# Redesigning a nanobody against an Acinetobacter nucleotidyltransferase family protein

Target sequence: MPQPFSKSSYTAQLKAFIAAHHELMQILQALREIEAQAYLAAGVIRNSIWAQLHEQAYPLHQTEIDVVYFDAQENGTGEQQIRNKLETAFPDMLWDVVNQARVHHWYRMDNGNSIAPFSSLAQALAVWPETATAVAVQLDASGQLKIIAPLGLQDLFELKLRWNPAMVSYAVFQRRLNDKAFLTRWPELQLISS

Starting nanobody: QVQLVESGGGLVQAGGSLRLSCAASGSINSKNSWGWYRQAPGKQRELVAAISDSNSTKYADSVKGRFTISRDNAKNTVYLQMNSLKPGDTAVYYCNLKLRLLSDTLDYWGQGTQVTVSS

Folding the sequences together gives this model.
Amino acid sequence: MPQPFSKSSYTAQLKAFIAAHHELMQILQALREIEAQAYLAAGVIRNSIWAQLHEQAYPLHQTEIDVVYFDAQENGTGEQQIRNKLETAFPDMLWDVVNQARVHHWYRMDNGNSIAPFSSLAQALAVWPETATAVAVQLDASGQLKIIAPLGLQDLFELKLRWNPAMVSYAVFQRRLNDKAFLTRWPELQLISS
Amino acid sequence: QVQLVESGGGLVQAGGSLRLSCAASGSINSKNSWGWYRQAPGKQRELVAAISDSNSTKYADSVKGRFTISRDNAKNTVYLQMNSLKPGDTAVYYCNLKLRLLSDTLDYWGQGTQVTVSS
Repeated sequence: MPQPFSKSSYTAQLKAFIAAHHELMQILQALREIEAQAYLAAGVIRNSIWAQLHEQAYPLHQTEIDVVYFDAQENGTGEQQIRNKLETAFPDMLWDVVNQARVHHWYRMDNGNSIAPFSSLAQALAVWPETATAVAVQLDASGQLKIIAPLGLQDLFELKLRWNPAMVSYAVFQRRLNDKAFLTRWPELQLISS
Repeated sequence: QVQLVESGGGLVQAGGSLRLSCAASGSINSKNSWGWYRQAPGKQRELVAAISDSNSTKYADSVKGRFTISRDNAKNTVYLQMNSLKPGDTAVYYCNLKLRLLSDTLDYWGQGTQVTVSS
């Protein structure tokens, strides 16, 4: 087997990439003031890294920017309040804001079953459909980047497209593969069968 | 699996009104948003109106004050009321459903319905 990957190296690489990315940093700075618990997550992070690795541009105004937070005590109005503030600050961007503490109220598995409430943001990310998608970044009050990546960063940086079977069916993963055009958009990805 | 079916298009004189409907077949969760897009020949598809799961709405500048988007969650249906129609509104209109999943959304698109506004 090859030697163990340096996971601190990929963590450092992600932080360096974000810190050098002017527009993502502007968003992270604004988000910290809007909702200190919130993170940029999923496709905006994954695609920014995959674009860098493909030497392509990834304009943020052409896609939905995923924002997640975890507040078990809110009554369901926080998502729209955060979205409104983001739309005011960045009117040319598309925002998807989700309180991961409330996902069980609306999410159903393919078999129709409800899910139990998540206990943390990390637990919520750990069931996301691809391992490379399970990543979130925020800028904390001290100006440091914080990363949540419960499935690691290896697949993200090594261009591996891997289904996460924790909650999402393979059929849904295949639908996402086609709809997001992962292999066409990112031709250096390797689709991993397990 | 979700399929979208639009209806309500047709030919109308300038100044007239039409109401488009789009119904989703199959089971959808409550965390979704709807949109109406249009595409005239030789032009790019453009957003006309969108409505969130909290009933927040957004409109293209060219239709503000004339078009109204609404939704009926019990029927899994979105509507577009189009008033004061102009020849420039002539296009194929597509409904869009963004269904929220765990990490982001999946988009479903209807086949489109033709709206023709005669002068």

The site combines charged target residues, including Glu64, Glu79, Asp96, Arg176 and Lys180, with the aromatic Trp106, Tyr107 and Trp128. The binder's third binding loop, CDR3, makes most of the contacts, helped by CDR1 and CDR2. Numbering is sequential along each chain, not by an antibody scheme.

All structures and binding effects here are computed, not measured. Each trial makes replacements in the best design so far and is judged against it.

## Trial 1: leucine 101 to alanine, leucine 102 to lysine

Problem: Is predicted binding preserved, improved or reduced?

Solution: Reduced. In CDR3, position 101 only grazes the target either way. Lys102 still lies against target Tyr107 but loses leucine's contact with Met167 and its backbone hydrogen bond to Trp128. A charge probably suits this nonpolar patch poorly.

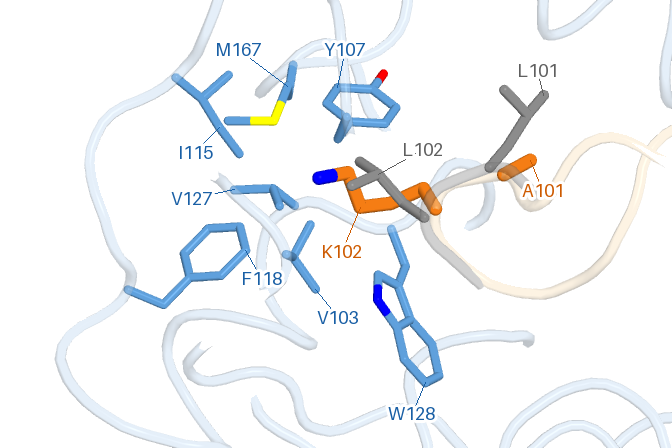
Binder Lys102 and Ala101 near target Tyr107 and Trp128, with old side chains gray, new ones orange and target residues blue. In every panel, a dashed line is a polar contact in that particular model; the text counts only contacts that most of the models share.

## Trial 2: lysine 31 to arginine, serine 56 to arginine, leucine 102 to glycine, threonine 105 to glutamine

Problem: Is this variant a predicted gain or loss?

Solution: Seemingly a large loss. No reliable bound arrangement emerges, so the new contacts are unknown. Glycine removes the side chain that met target Tyr107, Val127 and Met167, one plausible cause among four.

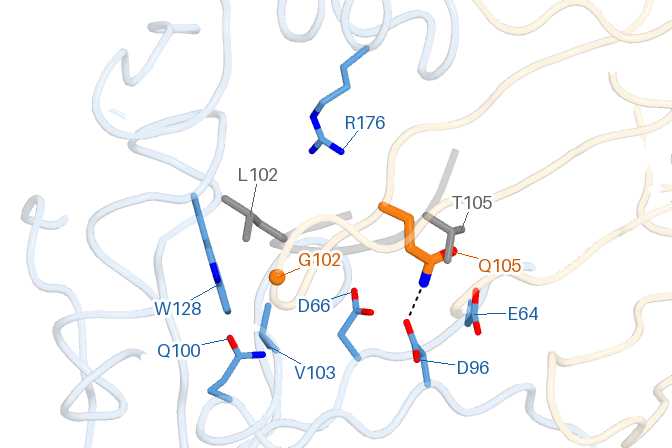
Binder Gly102 and Gln105 with target Glu64, Val103 and Trp128.

## Trial 3: lysine 31 to arginine, aspartate 104 to glutamate

Problem: Would these replacements make modelled binding worse or better?

Solution: Better, and both carry forward. CDR3's longer Glu104 keeps the salt bridges to target Arg176 and Lys180, adds one to Arg46 and hydrogen-bonds to the Gly43 backbone. That reach probably outweighs its closeness to the like-charged Asp66. In CDR1, Arg31 keeps the bridge to target Glu79 but approaches the positive Arg83.

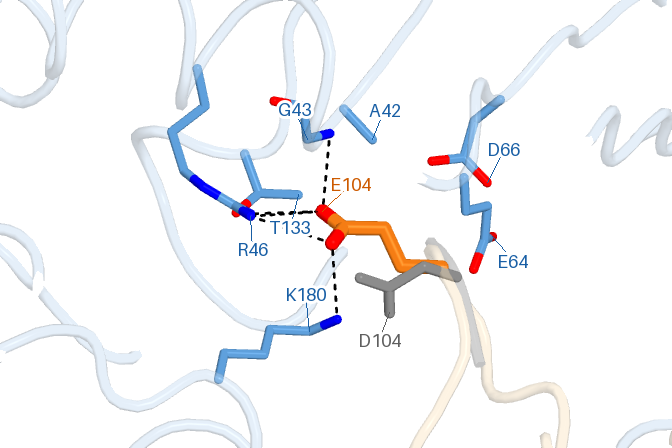
Aspartate 104 to glutamate, with target Arg46, Asp66 and Lys180.

## Trial 4: leucine 101 to threonine, serine 103 to proline

Problem: With these swapped in, is the binder predicted to hold on any differently?

Solution: Yes, it holds on better, and both are kept. Thr101 hydrogen-bonds to target Arg176, where leucine only packed. Pro103 retains serine's contact with target Trp128 and backbone bond to Arg176, adding Ala42, Pro129 and Thr133. Its ring may both fill this niche and stiffen CDR3.

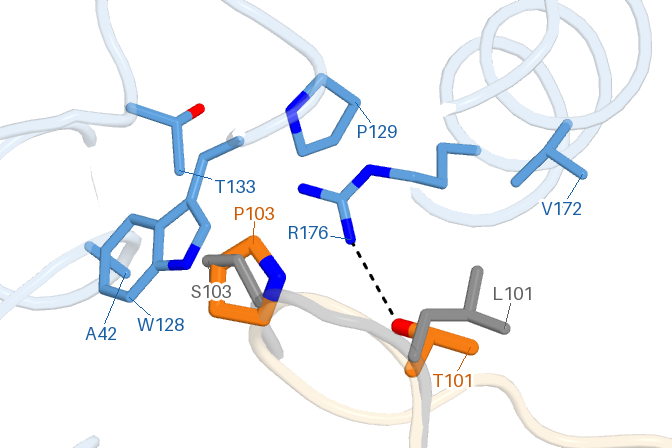
Binder Pro103 and Thr101 with target Trp128, Pro129 and Arg176.

## Trial 5: arginine 31 to lysine, asparagine 55 to glycine, serine 56 to isoleucine, leucine 99 to glutamine

Problem: Is this predicted to improve on the best design so far?

Solution: Yes, an improvement, and all four stay. Lys31 bridges to target Glu79 without crowding Arg83. CDR2's Ile56 brushes target Gln80, while positions 55 and 99 make no lasting contact. Elsewhere, Leu102 gains packing on target Trp128 and Thr101 loses its hydrogen bond. These small shifts do not clearly explain the gain.

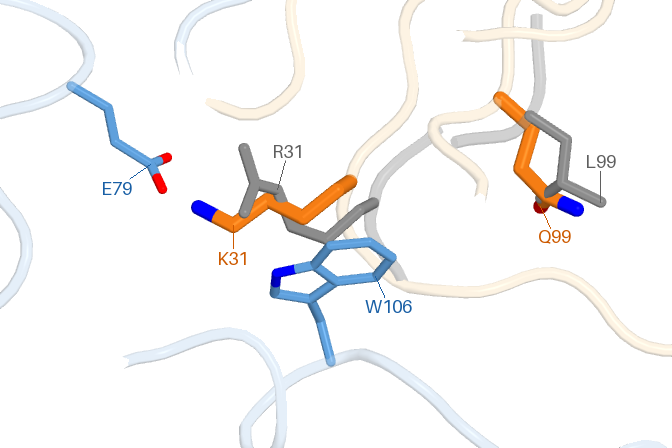
Binder Lys31 and Gln99 with target Glu79 and Trp106.

## Trial 6: lysine 31 to phenylalanine, threonine 105 to tyrosine

Problem: Do these make a better or a worse binder in the model?

Solution: A better binder, and both carry forward. CDR3's Tyr105 gives up threonine's bond to target Lys180 and side-chain bond to Glu64, but lies across both Glu64 and Asp96. Phe31 forfeits the Glu79 salt bridge and has no stable partner. However, binder Ser30 now meets target Trp106 and Asn32 bonds to Arg83, so a resettled CDR1 may contribute.

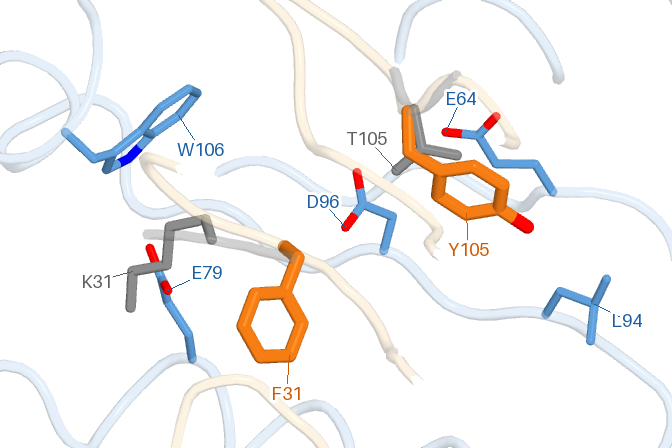
Binder Tyr105 and Phe31 with target Glu64, Asp96 and Trp106.

## Trial 7: isoleucine 56 to tyrosine, proline 103 to serine

Problem: Is predicted binding preserved, improved or reduced?

Solution: Greatly reduced. Ser103 loses proline's packing on target Ala42, Pro129 and Thr133, probably leaving the niche underfilled. Tyr56 rests on target Glu87 instead of Gln80, and binder Asn32 lets go of Arg83.

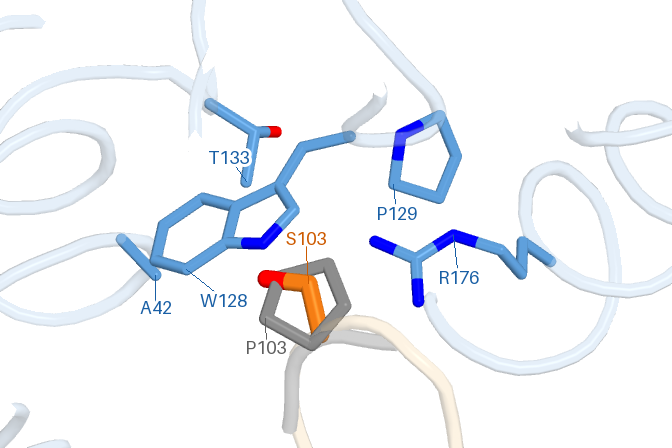
Proline 103 to serine, with target Ala42, Trp128 and Pro129.

## Trial 8: asparagine 29 to glutamine, leucine 102 to isoleucine, leucine 106 to valine, aspartate 107 to histidine

Problem: Does the prediction show a gain or a loss?

Solution: Seemingly a large loss. CDR1's Gln29 leaves target Trp106 for Tyr107 and Arg108, and binder Ser30 and Asn32 lose contacts too. Ile102 trades target Trp128 for Met167. Val106 keeps leucine's partners, and position 107 remains marginal. Disturbing CDR1 may matter, but no replacement is isolated.

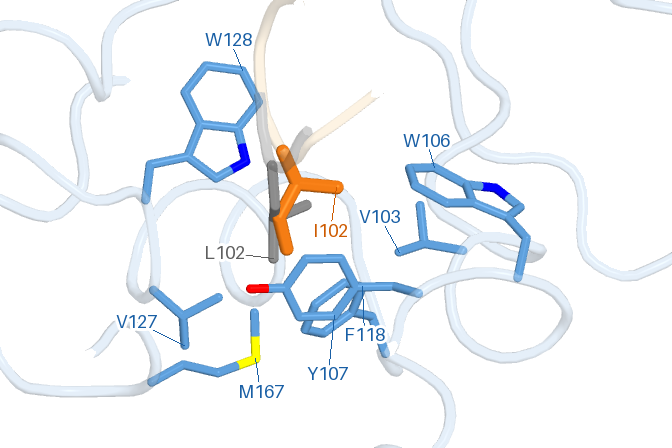
Leucine 102 to isoleucine, with target Tyr107, Trp128 and Met167.

## Trial 9: asparagine 32 to lysine, serine 52 to threonine, arginine 100 to lysine, proline 103 to valine

Problem: Would modelled binding be worse or better?

Solution: Much worse. Lys32 loses asparagine's hydrogen bonds to target Arg83, Trp95 and Asp96, and CDR2's Thr52 loses the bond to Gln80. CDR3's Lys100 lacks arginine's salt bridges to target Glu79 and Asp96, while Val103 misses Ala42. Even similar side chains apparently fail to reproduce this polar network.

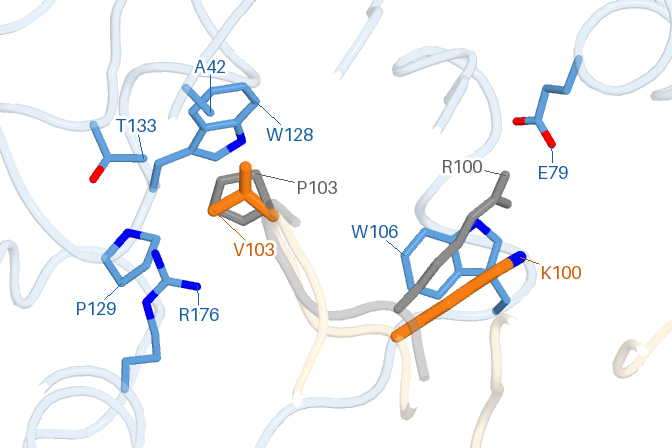
Binder Val103 and Lys100 with target Glu79, Trp106 and Trp128.

## Trial 10: asparagine 29 to tyrosine, serine 30 to alanine, leucine 102 to methionine, leucine 106 to isoleucine

Problem: Is this variant predicted to hold the target any differently?

Solution: Not really, and it is not adopted. Flexible, nonpolar Met102 loses target Trp128 but reaches Phe118, Val127 and Met167. Ala30 still meets target Trp106, whereas Tyr29 leaves it for Arg108 and Ile106 loses Arg175. Gains and losses may cancel.

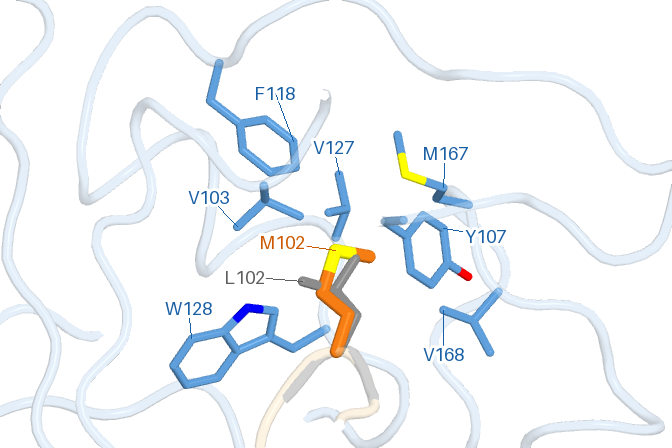
Leucine 102 to methionine, with target Phe118, Val127 and Met167.

## Trial 11: proline 103 to isoleucine, tyrosine 105 to phenylalanine

Problem: Is this a predicted improvement on the best design so far?

Solution: No, a step backward. Ile103 keeps most of proline's partners, trading target Thr133 for Asp66, and Phe105 packs as tyrosine did. These local contacts explain little. Lost loop rigidity may contribute, as may the broken bonds between binder Asn32 and target Arg83.

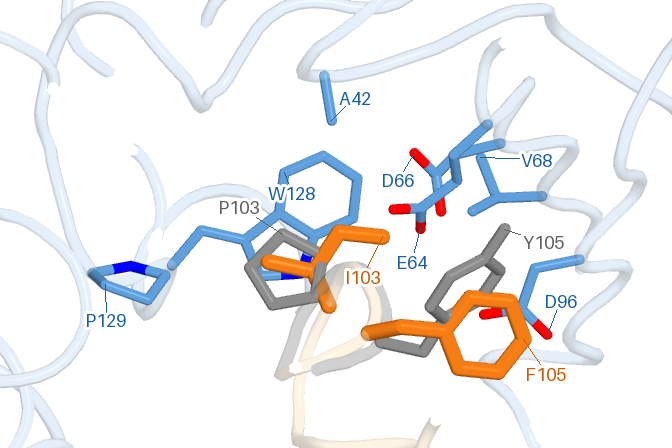
Binder Ile103 and Phe105 with target Glu64, Asp96 and Trp128.

## Trial 12: glutamate 104 to glutamine, tyrosine 105 to arginine

Problem: Does the model favor this as a better binder or a worse one?

Solution: A far worse binder. Neutral Gln104 replaces the salt bridges to target Arg46, Arg176 and Lys180 with a hydrogen bond to Arg176. Arg105 bridges to target Glu64, Asp66 and Asp96 but sits near the positive Lys180. Its new pairings apparently cannot cover the losses.

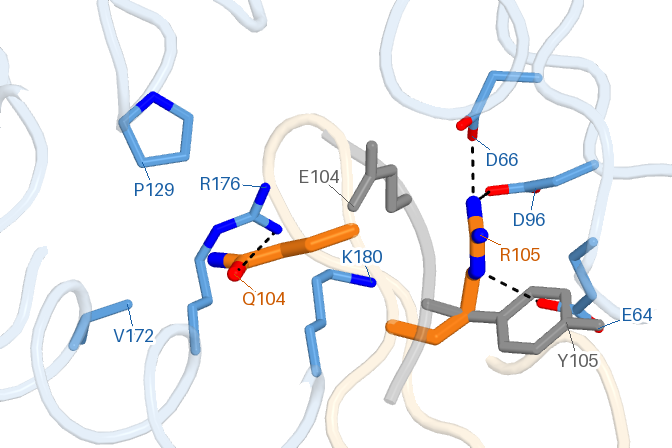
Binder Gln104 and Arg105 with target Glu64, Asp96 and Lys180.

## Trial 13: tyrosine 105 to glutamate, leucine 106 to tyrosine

Problem: Is predicted binding preserved, improved or reduced?

Solution: Sharply reduced. Glu105 puts negative charge beside target Glu64 and Asp96, where tyrosine was neutral, so repulsion is likely. Tyr106 keeps leucine's packing on target Arg175 and Asp179 and adds a hydrogen bond to Asp179, without rescuing the pair.

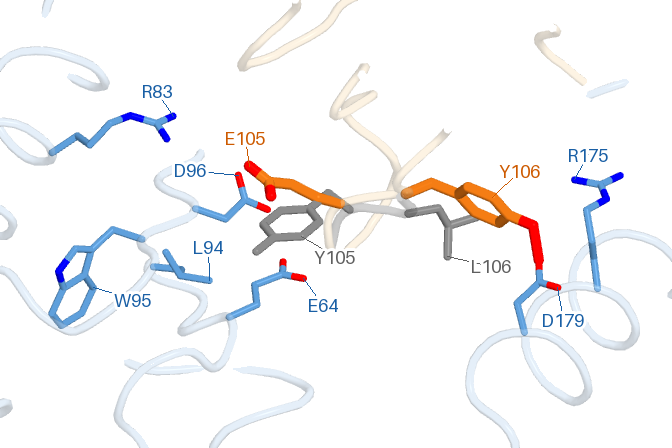
Binder Glu105 and Tyr106 with target Glu64, Asp96 and Asp179.

## Trial 14: arginine 100 to asparagine, proline 103 to methionine, aspartate 107 to asparagine, tyrosine 108 to arginine

Problem: Are these CDR3 replacements a predicted gain or loss?

Solution: Seemingly a large loss, with no dependable model of the complex. They remove Arg100's charge, Pro103's ring and the Tyr108 side chain that bonded to target Arg175. Any of these could be responsible.

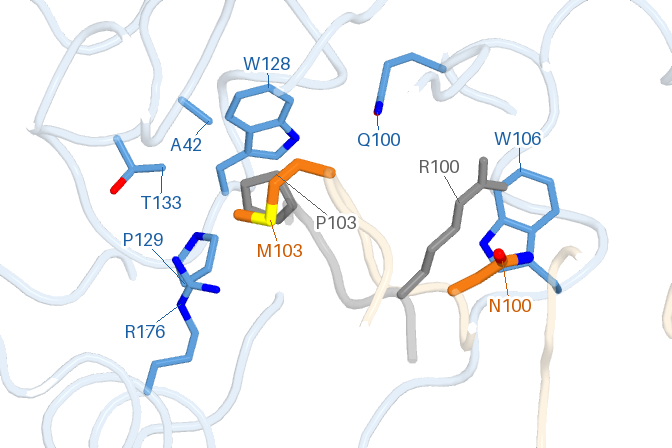
Binder Met103 and Asn100 with target Trp106, Trp128 and Pro129.

## Trial 15: isoleucine 56 to threonine, glutamate 104 to glutamine

Problem: Would these make modelled binding worse or better?

Solution: Far worse. Gln104 bonds to target Asp66 and again forms no salt bridges. Thr56 leaves target Gln80, as do the hydrogen bonds from binder Ser52 and Ser54. Together with trial 12, this suggests that position 104 needs its charge, though neither trial changes it alone.

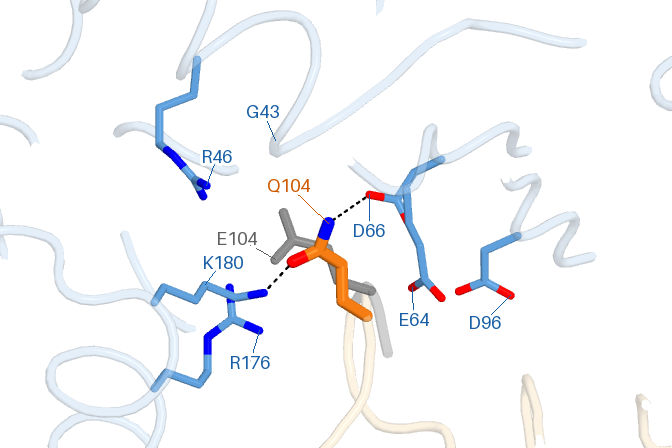
Glutamate 104 to glutamine, with target Arg46, Asp66 and Lys180.

## Trial 16: leucine 102 to asparagine, proline 103 to leucine

Problem: With these swapped in, does the predicted hold change?

Solution: Yes, it weakens greatly, and the binder shifts position. Polar Asn102 gains a backbone bond to target Gln100 but loses Trp128. Leu103 loses target Ala42, Thr133 and the backbone bond to Arg176. This stretch of CDR3 probably helps seat the whole binder.

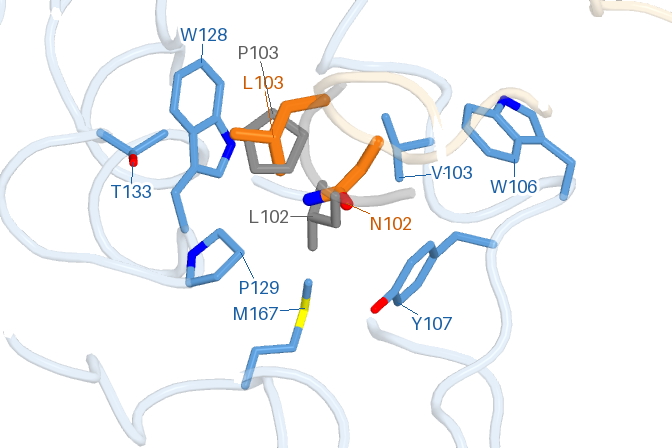
Binder Asn102 and Leu103 with target Tyr107, Trp128 and Pro129.

## Trial 17: arginine 100 to lysine, proline 103 to serine

Problem: Is this predicted to beat the best design so far?

Solution: No, it is a long step backward. Lys100 still touches target Val98 and Trp106 but loses both salt bridges and the bond to the Val97 backbone, probably because it lacks arginine's broad, forked tip. Ser103 again gives up most of proline's packing.

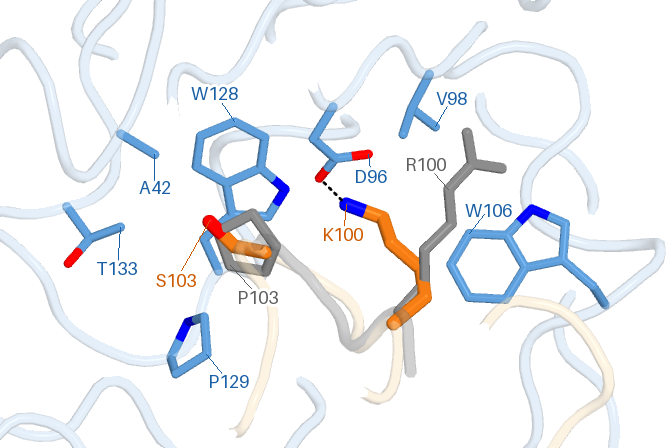
Binder Ser103 and Lys100 with target Asp96, Trp106 and Trp128.

## The overall best design

The trial 6 design is predicted to bind far better than the start, with a confidently modelled interface. It carries Phe31, Gly55, Ile56, Gln99, Thr101, Pro103, Glu104 and Tyr105.

Final sequence: QVQLVESGGGLVQAGGSLRLSCAASGSINSFNSWGWYRQAPGKQRELVAAISDSGITKYADSVKGRFTISRDNAKNTVYLQMNSLKPGDTAVYYCNLKQRTLPEYLDYWGQGTQVTVSS

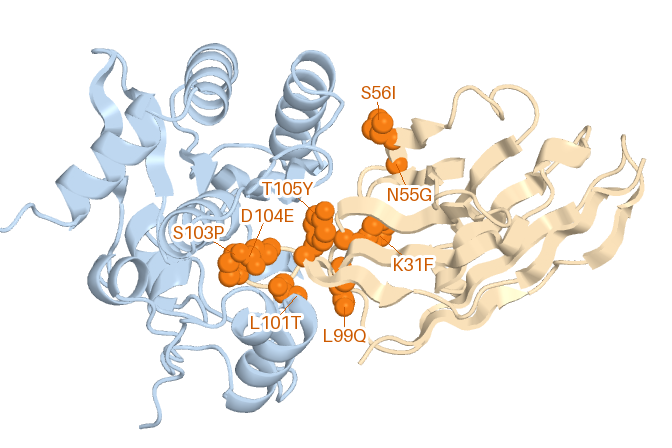
The final complex, with the target pale blue, the binder pale orange and side chains that differ from the start as orange spheres.

## What this target wants

The predictions favor an interface carried by CDR3, though every inference rests on combined replacements. Binder position 100 suits arginine, bridging target Glu79 and Asp96, and 104 suits glutamate, reaching Arg46, Arg176 and Lys180. Between them, the models favor threonine at 101 beside target Arg176, leucine or perhaps methionine at 102 against Tyr107, and proline at 103 against Trp128 and Pro129. Tyrosine at 105 covers target Glu64 and Asp96.

Support comes from binder Leu106 and Tyr108 on target Arg175, Asn32 bonding to Arg83, and Ser52, Ser54 and Ile56 around Gln80.

The predictions discourage shortening or neutralizing the charged side chains at 100 and 104, placing glycine or a polar residue at 102, replacing Pro103, and putting either charge at 105. CDR1 also needs watching, because its contacts often vanish in weaker designs even when only CDR3 is changed.